The target is a glutaredoxin domain-containing protein from Gammaproteobacteria.

Target sequence: MADKQYPVTLFSLSWCSFCRAAKQLLTQLEIPFRVFELDQGDFLEPQRQREVRSRLQVLTRSGTLPQLFIGGDSVGGYTDSQAAARDGRLTALLEKHHITTGKP

Starting nanobody, numbered sequentially along the chain: QVQLQESGGGLVQAGGSLRLSCAASGSTSRINGMGWYRQAPGKEREFVAGIDSDGYTPYADSVKGRFTISRDNDTVYLQMNSLKPEDTAVYYCAATVRRSGSDGTALLYWGQGTQVTVSS

The two are predicted to dock like this:
């Protein structure tokens, strides 16, 4: 059990166009990522849903989706993530957190 | 600010068909997509089908080929054919509503659900 952190995390809705666009962006950049689909599974349990929504609201000042995190740093929704990819902030965050991109 | 009202549920024999409808009201100009979820007794709610503004229409594997989603303005439909007892659930309408501004995010709104019961 060498690594318990998820270096890139996308909080998402399984079919929303902004969420799909964010997934496509990360895939095209060959950034490995973990997805939490907030419209599925145990994320719909009342206590779990309140906890996740509350944390997202604090970290992003909204409860909307998608929300991209690199390590613990908030990047934002699809528009912010696209901008970060274009201006080098995404690369800088990946390097800060020692995240390898490309094929394994 | 968006209200969703489902209709068309009921009791049907296995192999039968039902068509669910969901009408949206309120601030509907920001609706980006609409979809359906379901929750069977004792199980977690699950995604069934969605239809988004770019024409993307995903289906859960368990319903592919049997269910068809369509949308007319602010009303979404789910045509359910070849129904099985395992399709028995409360079916929930959902809508994705854009946040104001241009941050590329949306919020999910839910309806109150309509019961579908498929007898064997």
């Amino acid at each position: 059990m060498a690594d318990k952190q998820y270096p890139v995390t996308l909080f998402s809705l399984s079919w929303c166009s902004f969420c799909r666009a964010a997934k496509q962006l990360l895939t095209q950049l060959e950034i490995p990522f973990r997805v939490f689909e907030l419209d599925q599974g145990d994320f719909l349990e009342p206590q779990r849903q309140r906890e996740v929504r509350s944390r997202l609201q604090v970290l992003t000042r909204s409860g909307t989706l998608p929300q991209l995190f690199i390590g613990g740093d908030s990047v934002g929704g699809y528009t912010d993530s696209q901008a970060a990819a274009r201006d080098g902030r995404l690369t800088a965050l990946l390097e800060k957190h020692h995240i390898t991109t490309g094929k394994p | 600010q968006v209200q969703l009202q489902e209709s068309g549920g009921g009791l049907v024999q296995a192999g039968g068909s039902l068509r669910l409808s969901c009408a949206a009201s309120g601030s509907t100009s920001r609706i980006n997509g609409m979809g359906w979820y379901r929750q069977a007794p004792g199980k977690e709610r699950e995604f069934v089908a969605g239809i988004d503004s770019d024409g993307y229409t995903p289906y859960a594997d368990s319903v592919k080929g049997r269910f068809t989603i369509s949308r007319d303005n602010d009303t979404v439909y789910l045509q359910m054919n070849s129904l099985k007892p395992e399709d028995t659930a409360v079916y929930y309408c959902a809508a994705t509503v854009r946040r104001s501004g241009s941050d590329g995010t949306a919020l999910l709104y839910w309806g109150q659900g309509t019961q579908v019961t498929v007898s064997s």

All structures and binding effects here are computed predictions, not measurements.

Step 1. Does predicted binding survive Ala106→His intact? The binder's Ala106, in CDR3, makes a backbone hydrogen bond with target Leu65.

Result: No, it weakens. His106 keeps that bond and packs against target Cys16 and Phe18, but binder Ser102 loses its hydrogen bond to target Thr79. The polar ring may fit this spot poorly. The starting design remains the parent, the design on which substitutions are made.

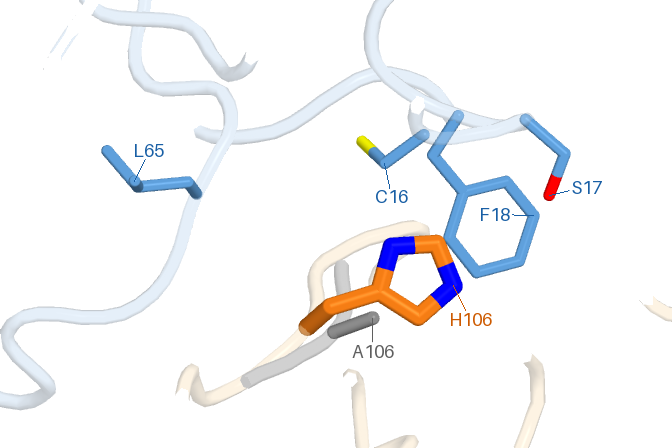
Ala106→His beside target Cys16, Ser17, Phe18 and Leu65, with the old side chain gray, the new one orange and target residues blue. Dashes in these pictures mark polar contacts in a single prediction; some don't hold up in repeat predictions, and the text doesn't count them.

Step 2. Will the target be bound less tightly after Asp103→Glu? In CDR3, Asp103 pairs backbone to backbone with target Thr79.

Result: No, about equally tightly in the prediction. Glu103 hydrogen-bonds to Thr79 and packs against it. Binder Arg99 reaches target Ser62 while binder Ser102 loses its bond, perhaps an even trade. The parent stays.

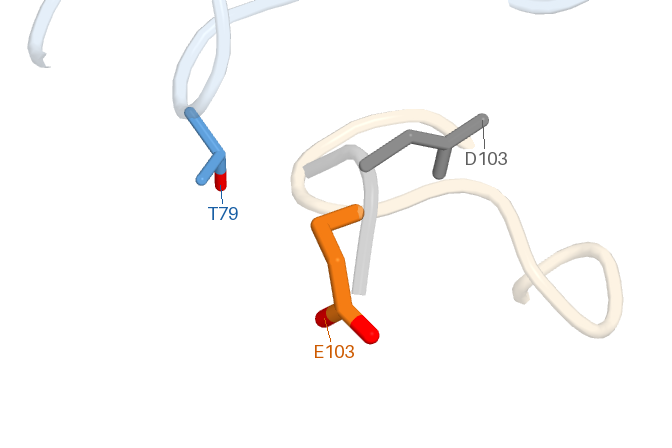
Asp103→Glu beside target Thr79.

Step 3. Would Gly35→Asp, Thr96→Lys and Arg98→His make the binder better? Gly35 in CDR1 grazes target Trp15. In CDR3, Thr96 rests on that tryptophan and Arg98 on target Phe18.

Result: Probably not; it looks far worse, with no reliable pose. Charges beside the Trp15 ring could be costly to bury, but no single substitution can be blamed. None is kept.

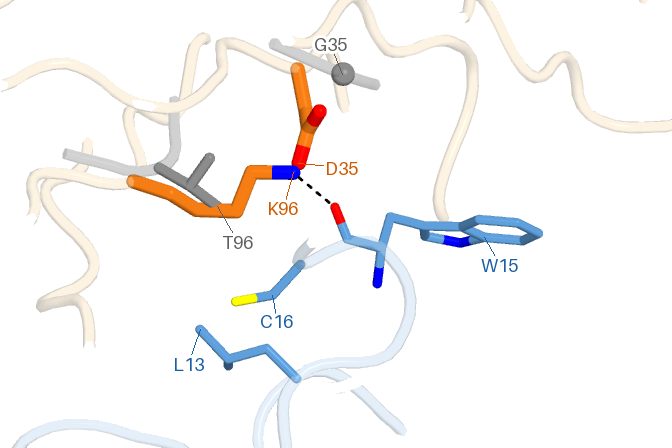
Thr96→Lys and Gly35→Asp with target Leu13, Trp15 and Cys16.

Step 4. Does Ser102→Ile improve predicted binding? This CDR3 serine has a backbone-mediated hydrogen bond with target Thr79.

Result: No, it's roughly neutral. Ile102 only brushes target Ser62, and both it and binder Asp103 lose their bonds to Thr79, suggesting that these are dispensable. The parent is unchanged.

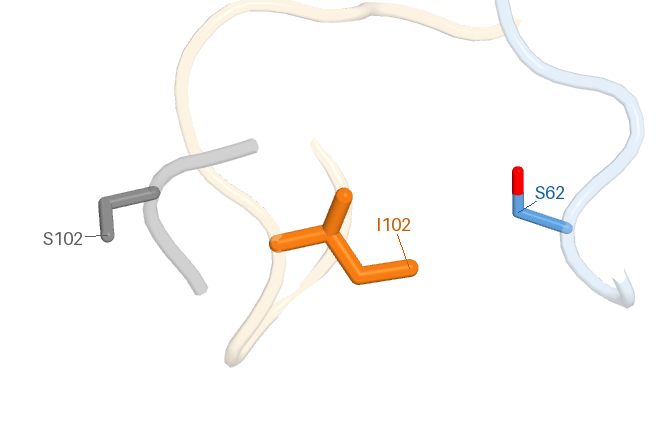
Ser102→Ile near target Ser62, with the old binder laid onto the new pose.

Step 5. Does modelled binding survive Gly35→Leu, Asp103→Leu and Leu108→Ile intact? Gly35 lies just within reach of target Trp15, Asp103 bonds to target Thr79, and Leu108 in CDR3 packs against target Leu13.

Result: No, it weakens greatly, and the binder cannot be placed with confidence. Position 35 may lack room for a side chain, though both poor designs altering it carry other substitutions. All three are dropped.

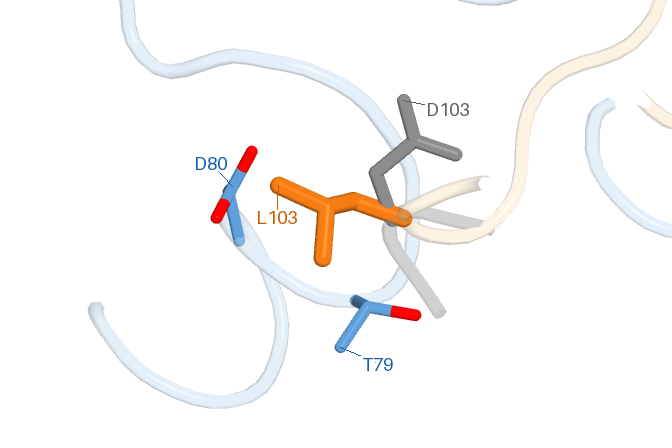
Asp103→Leu with target Thr79 and Asp80.

Step 6. Will the target be bound less tightly after Gly50→Ala? Gly50, in CDR2, makes only glancing contact with target Trp15.

Result: No, it is predicted to be bound more tightly. Ala50 packs against Trp15, its methyl group probably filling a small gap beside the ring. This design becomes the parent.

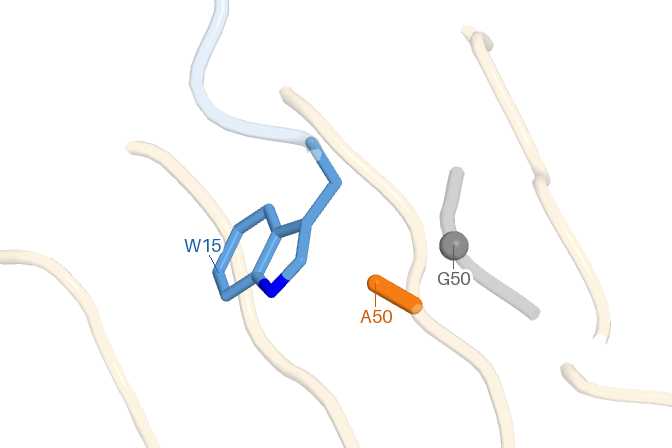
Gly50→Ala beside target Trp15.

Step 7. Would Gly33→Asn, Asp103→Glu and Leu108→Ser make the binder better? Gly33 in CDR1 skims target Trp15, Asp103 bonds to target Thr79, and Leu108 leans on target Leu13.

Result: Probably not; it looks much worse, and no dependable pose emerges. Glu103 was tolerated alone, so suspicion falls on crowding at position 33 or lost hydrophobic packing at 108. The parent stands.

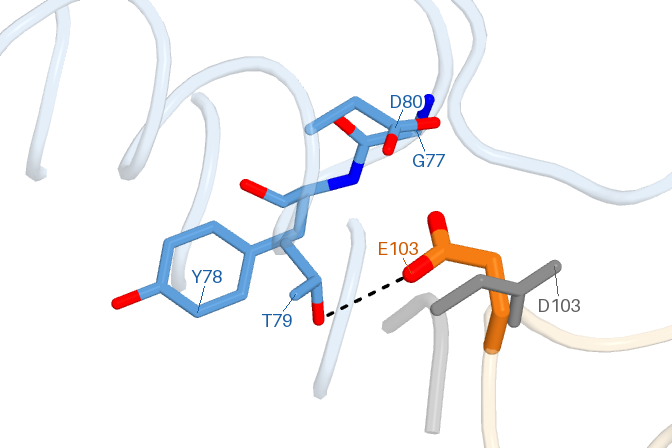
Asp103→Glu with target Gly77, Tyr78, Thr79 and Asp80.

Step 8. Does Asp52→Leu improve predicted binding? In the parent's CDR2, Asp52 packs against target Trp15 and Ser17, hydrogen-bonds to the Ser17 backbone and forms a salt bridge with target Arg20.

Result: No, it makes it worse. Leu52 retains only the Trp15 contact. Binder Tyr37 and Leu108 gain packing on that ring, but this apparently cannot replace the carboxylate's polar bonds. Asp52 stays.

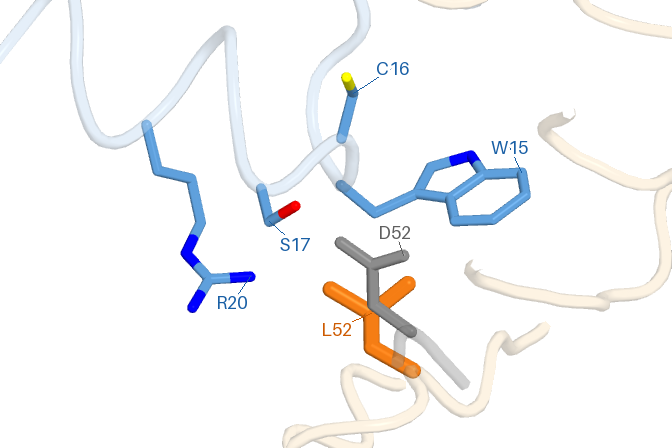
Asp52→Leu with target Trp15, Cys16, Ser17 and Arg20.

Step 9. Does computed binding survive Gly33→Thr, Tyr56→Trp and Ser102→His intact? Gly33 and Ser102 lightly touch target Trp15 and Thr79, respectively, while Tyr56 in CDR2 packs against target Trp15 and Arg20.

Result: No, it weakens sharply, leaving no trustworthy pose. Added bulk at 33 or 56 could crowd Trp15, though the effects cannot be separated. The set is discarded.

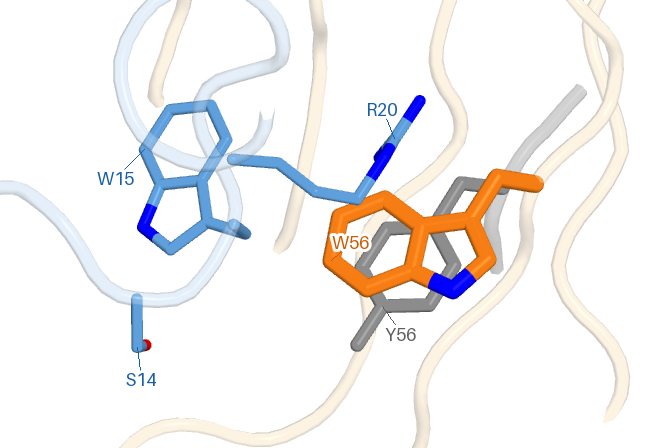
Tyr56→Trp with target Ser14, Trp15 and Arg20.

Step 10. Will the target be bound less tightly after Ala106→Val? Ala106 still pairs with the backbone of target Leu65.

Result: No, more tightly, according to the prediction. Val106 preserves the bond and packs against target Cys16 and Phe18. Histidine reached the same residues and fared worse, so the site seems to prefer a compact, nonpolar group. Val106 joins Ala50 in the parent.

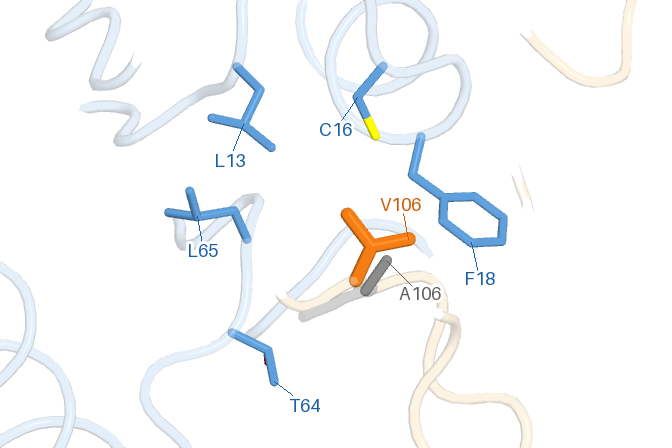
Ala106→Val with target Leu13, Cys16, Phe18, Thr64 and Leu65.

Step 11. Would Arg30→Ser, Ala50→Gly and Thr96→Ala make the binder better? Arg30 in CDR1 has no stable target contact, while Ala50 and Thr96 both pack against target Trp15.

Result: Probably not; it looks far worse. Ala96 still packs against Trp15, but Gly50 scarcely reaches it. Binder Asp52 and Tyr56 lose their packing there, and Asp52 its bond to the target Ser17 backbone. Undoing the helpful Ala50 plausibly contributes, but may not explain the whole drop. The parent is retained.

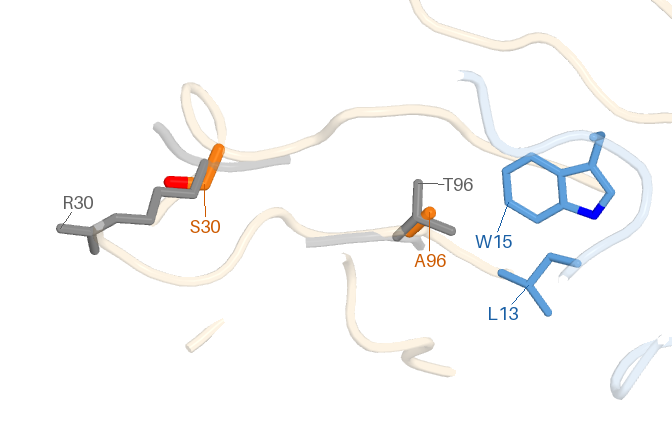
Thr96→Ala and Arg30→Ser, with target Leu13 and Trp15.

Step 12. Do Met34→Phe, Asp103→Glu and Leu108→Met improve predicted binding? Met34 in CDR1 grazes target Trp15, Asp103 bonds through its backbone to target Thr79, and Leu108 packs against target Leu13.

Result: Yes. Phe34 remains peripheral, Glu103 keeps a bond to Thr79, and Met108 spans Leu13 and Trp15. Binder Thr105 and Leu107 lose packing on target Pro66 and Thr64, respectively. Methionine's flexible reach may help, but it is not tested alone. All three enter the parent.

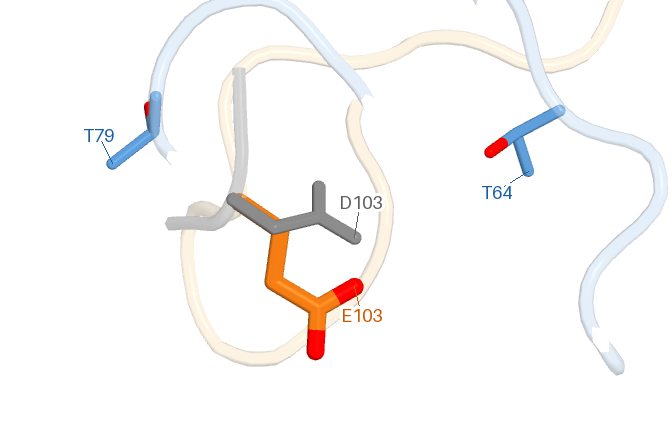
Asp103→Glu with target Thr64 and Thr79.

Step 13. Does predicted binding survive Asn32→Tyr, Phe34→His and Glu103→Asp intact? Asn32 in CDR1 hydrogen-bonds to target Ser17, Phe34 brushes target Trp15, and Glu103 bonds to target Thr79.

Result: No, it weakens. Tyr32 trades the Ser17 bond for packing on target Phe18, His34 stays marginal, and binder Met108 loses Trp15. Asp103 pairs with the backbone of target Tyr78 and Thr79, and neighboring CDR3 residues regain contacts. Since the two acids at 103 performed alike earlier, the CDR1 substitutions are likelier causes. None carries forward.

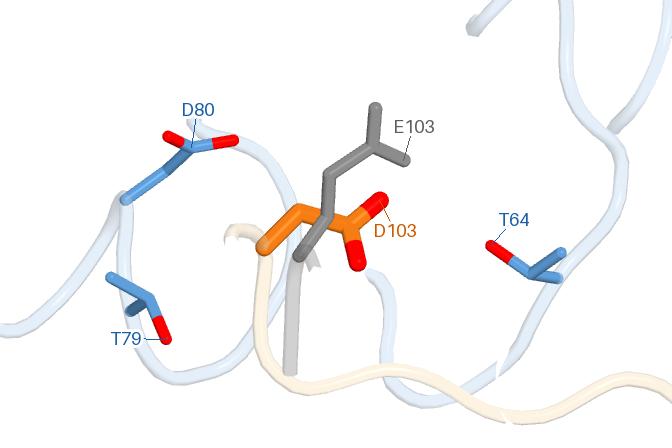
Glu103→Asp with target Thr64, Thr79 and Asp80.

Step 14. Will the target be bound less tightly after Ser100→Pro? This CDR3 serine has no lasting contact with the target.

Result: No, about equally tightly in the model. Pro100 also stays clear of the target, and the loop seems to tolerate its rigid ring. The parent keeps serine.

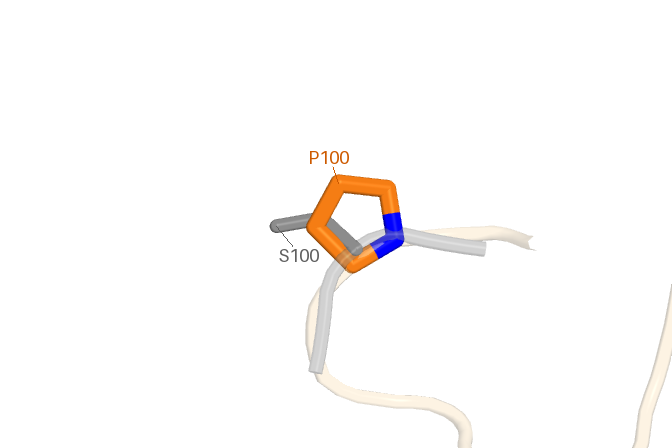
Ser100→Pro, with no target residue close enough to draw.

Step 15. Would Glu103→Asn make the binder better? Glu103 has a backbone-mediated hydrogen bond with target Thr79.

Result: Probably not; it looks unchanged. Asn103 keeps such a bond and adds backbone pairing with Thr79. Backbone bonding needs no charge, which may explain why aspartate, glutamate and asparagine all serve. Glu103 remains.

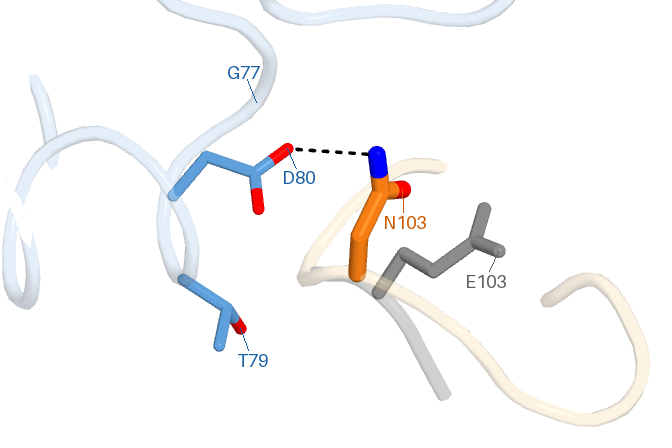
Glu103→Asn with target Gly77, Thr79 and Asp80.

Step 16. Does Ser53→Thr improve computed binding? Ser53, in CDR2, only just reaches target Ser17.

Result: No, it's roughly neutral. Thr53 is equally marginal, so its extra methyl probably finds little to pack against. Binder Leu107 regains contact with target Thr64 without evident benefit. The parent stays.

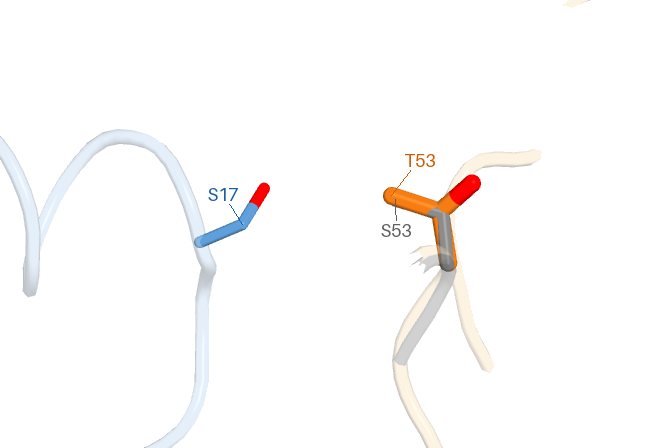
Ser53→Thr beside target Ser17.

Step 17. Does modelled binding survive Thr105→Asn intact? Thr105 in CDR3 hydrogen-bonds to target Thr64 and packs against target Thr64, Leu65 and Gly77.

Result: No, it weakens. Asn105 keeps the Thr64 and Leu65 contacts and adds a bond to the target Pro66 backbone, but loses Gly77. Threonine's branched shape may fit better, and the extra bond may not repay the cost of burying an amide. Thr105 is retained.

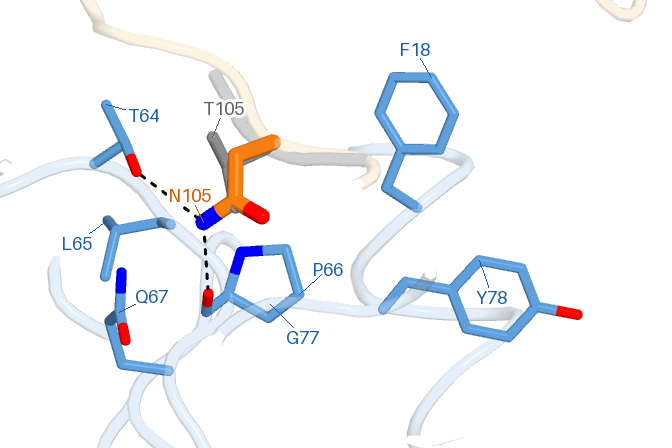
Thr105→Asn with target Phe18, Thr64, Leu65, Pro66, Gln67, Gly77 and Tyr78.

Step 18. Will the target be bound less tightly after Phe34→Met? Phe34 has only a slight contact with target Trp15.

Result: No, the prediction is about the same, and Met34 is just as peripheral. With Glu103 also neutral alone, Met108 becomes the likeliest source of the gain in step 12. The parent keeps Phe34.

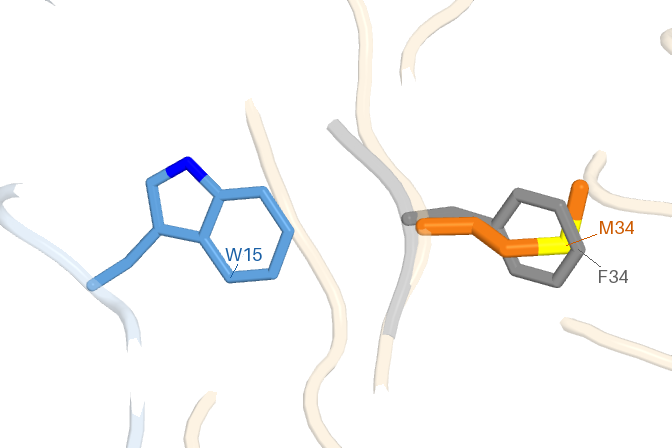
Phe34→Met beside target Trp15.

Step 19. Would Thr28→Ile, Thr96→Ala and Ser102→Lys make the binder better? Thr28 in CDR1 and Ser102 have no consistent target contact in this parent, while Thr96 packs against target Trp15.

Result: Probably, yes. Ile28 stays off the target, Ala96 still rests on Trp15, and Lys102 packs against target Ser62. Binder Leu107 regains target Thr64, and binder Met108 exchanges Trp15 packing for a backbone-mediated bond with target Arg53. The credit cannot be divided, though Ala96 evidently can be accommodated despite step 11. All three are kept.

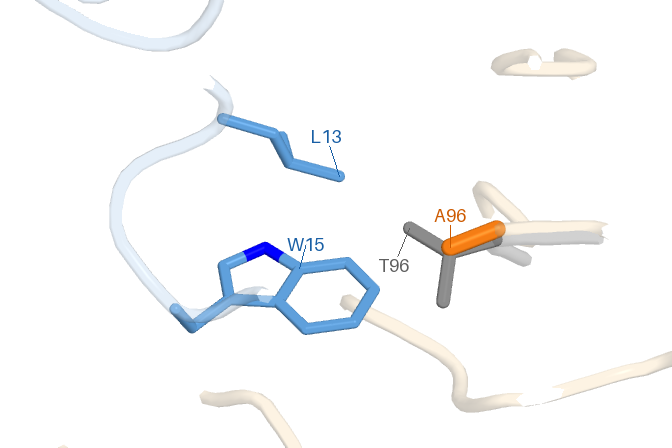
Thr96→Ala with target Leu13 and Trp15.

This design is the best overall and is predicted to bind far better than the start, with a confidently modelled interface. It carries Thr28→Ile, Met34→Phe, Gly50→Ala, Thr96→Ala, Ser102→Lys, Asp103→Glu, Ala106→Val and Leu108→Met.

Final sequence: QVQLQESGGGLVQAGGSLRLSCAASGSISRINGFGWYRQAPGKEREFVAAIDSDGYTPYADSVKGRFTISRDNDTVYLQMNSLKPEDTAVYYCAAAVRRSGKEGTVLMYWGQGTQVTVSS

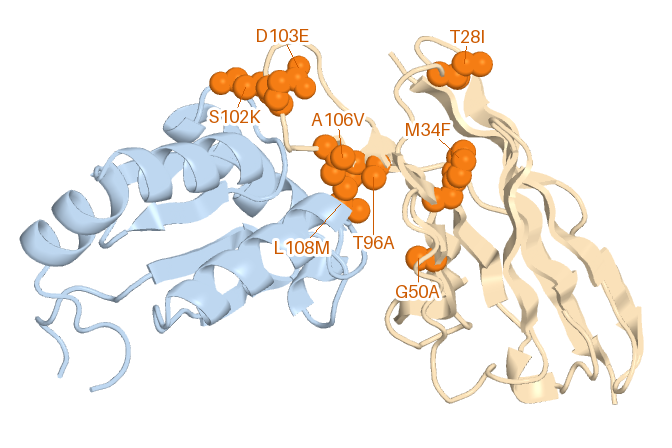
The whole final complex, with the target pale blue, the binder pale orange and side chains that differ from the start as orange spheres.

The predictions favor a close fit around target Trp15, supplied by binder Tyr37, Phe47 and Tyr56 and small side chains at 50 and 96. Beside it, they favor polar partners: binder Asn32 and Asp52 for target Ser17, and the acids Asp52 and Asp54 for target Arg20. In CDR3, they favor threonine at 105 against target Thr64 and Leu65, a compact hydrophobic residue at 106 against target Cys16 and Phe18, and probably methionine at 108 against target Leu13. Backbone bonds from binder Gly104 and Val106 hold this loop to the target, while positions 34, 53, 100, 102 and 103 tolerate some variation.

The predictions argue against leucine at binder position 52, asparagine at 105 and histidine at 106, all of which fare worse despite bringing new contacts. Replacing binder Gly33 or Gly35 also looks risky, although that evidence comes only from combined substitutions.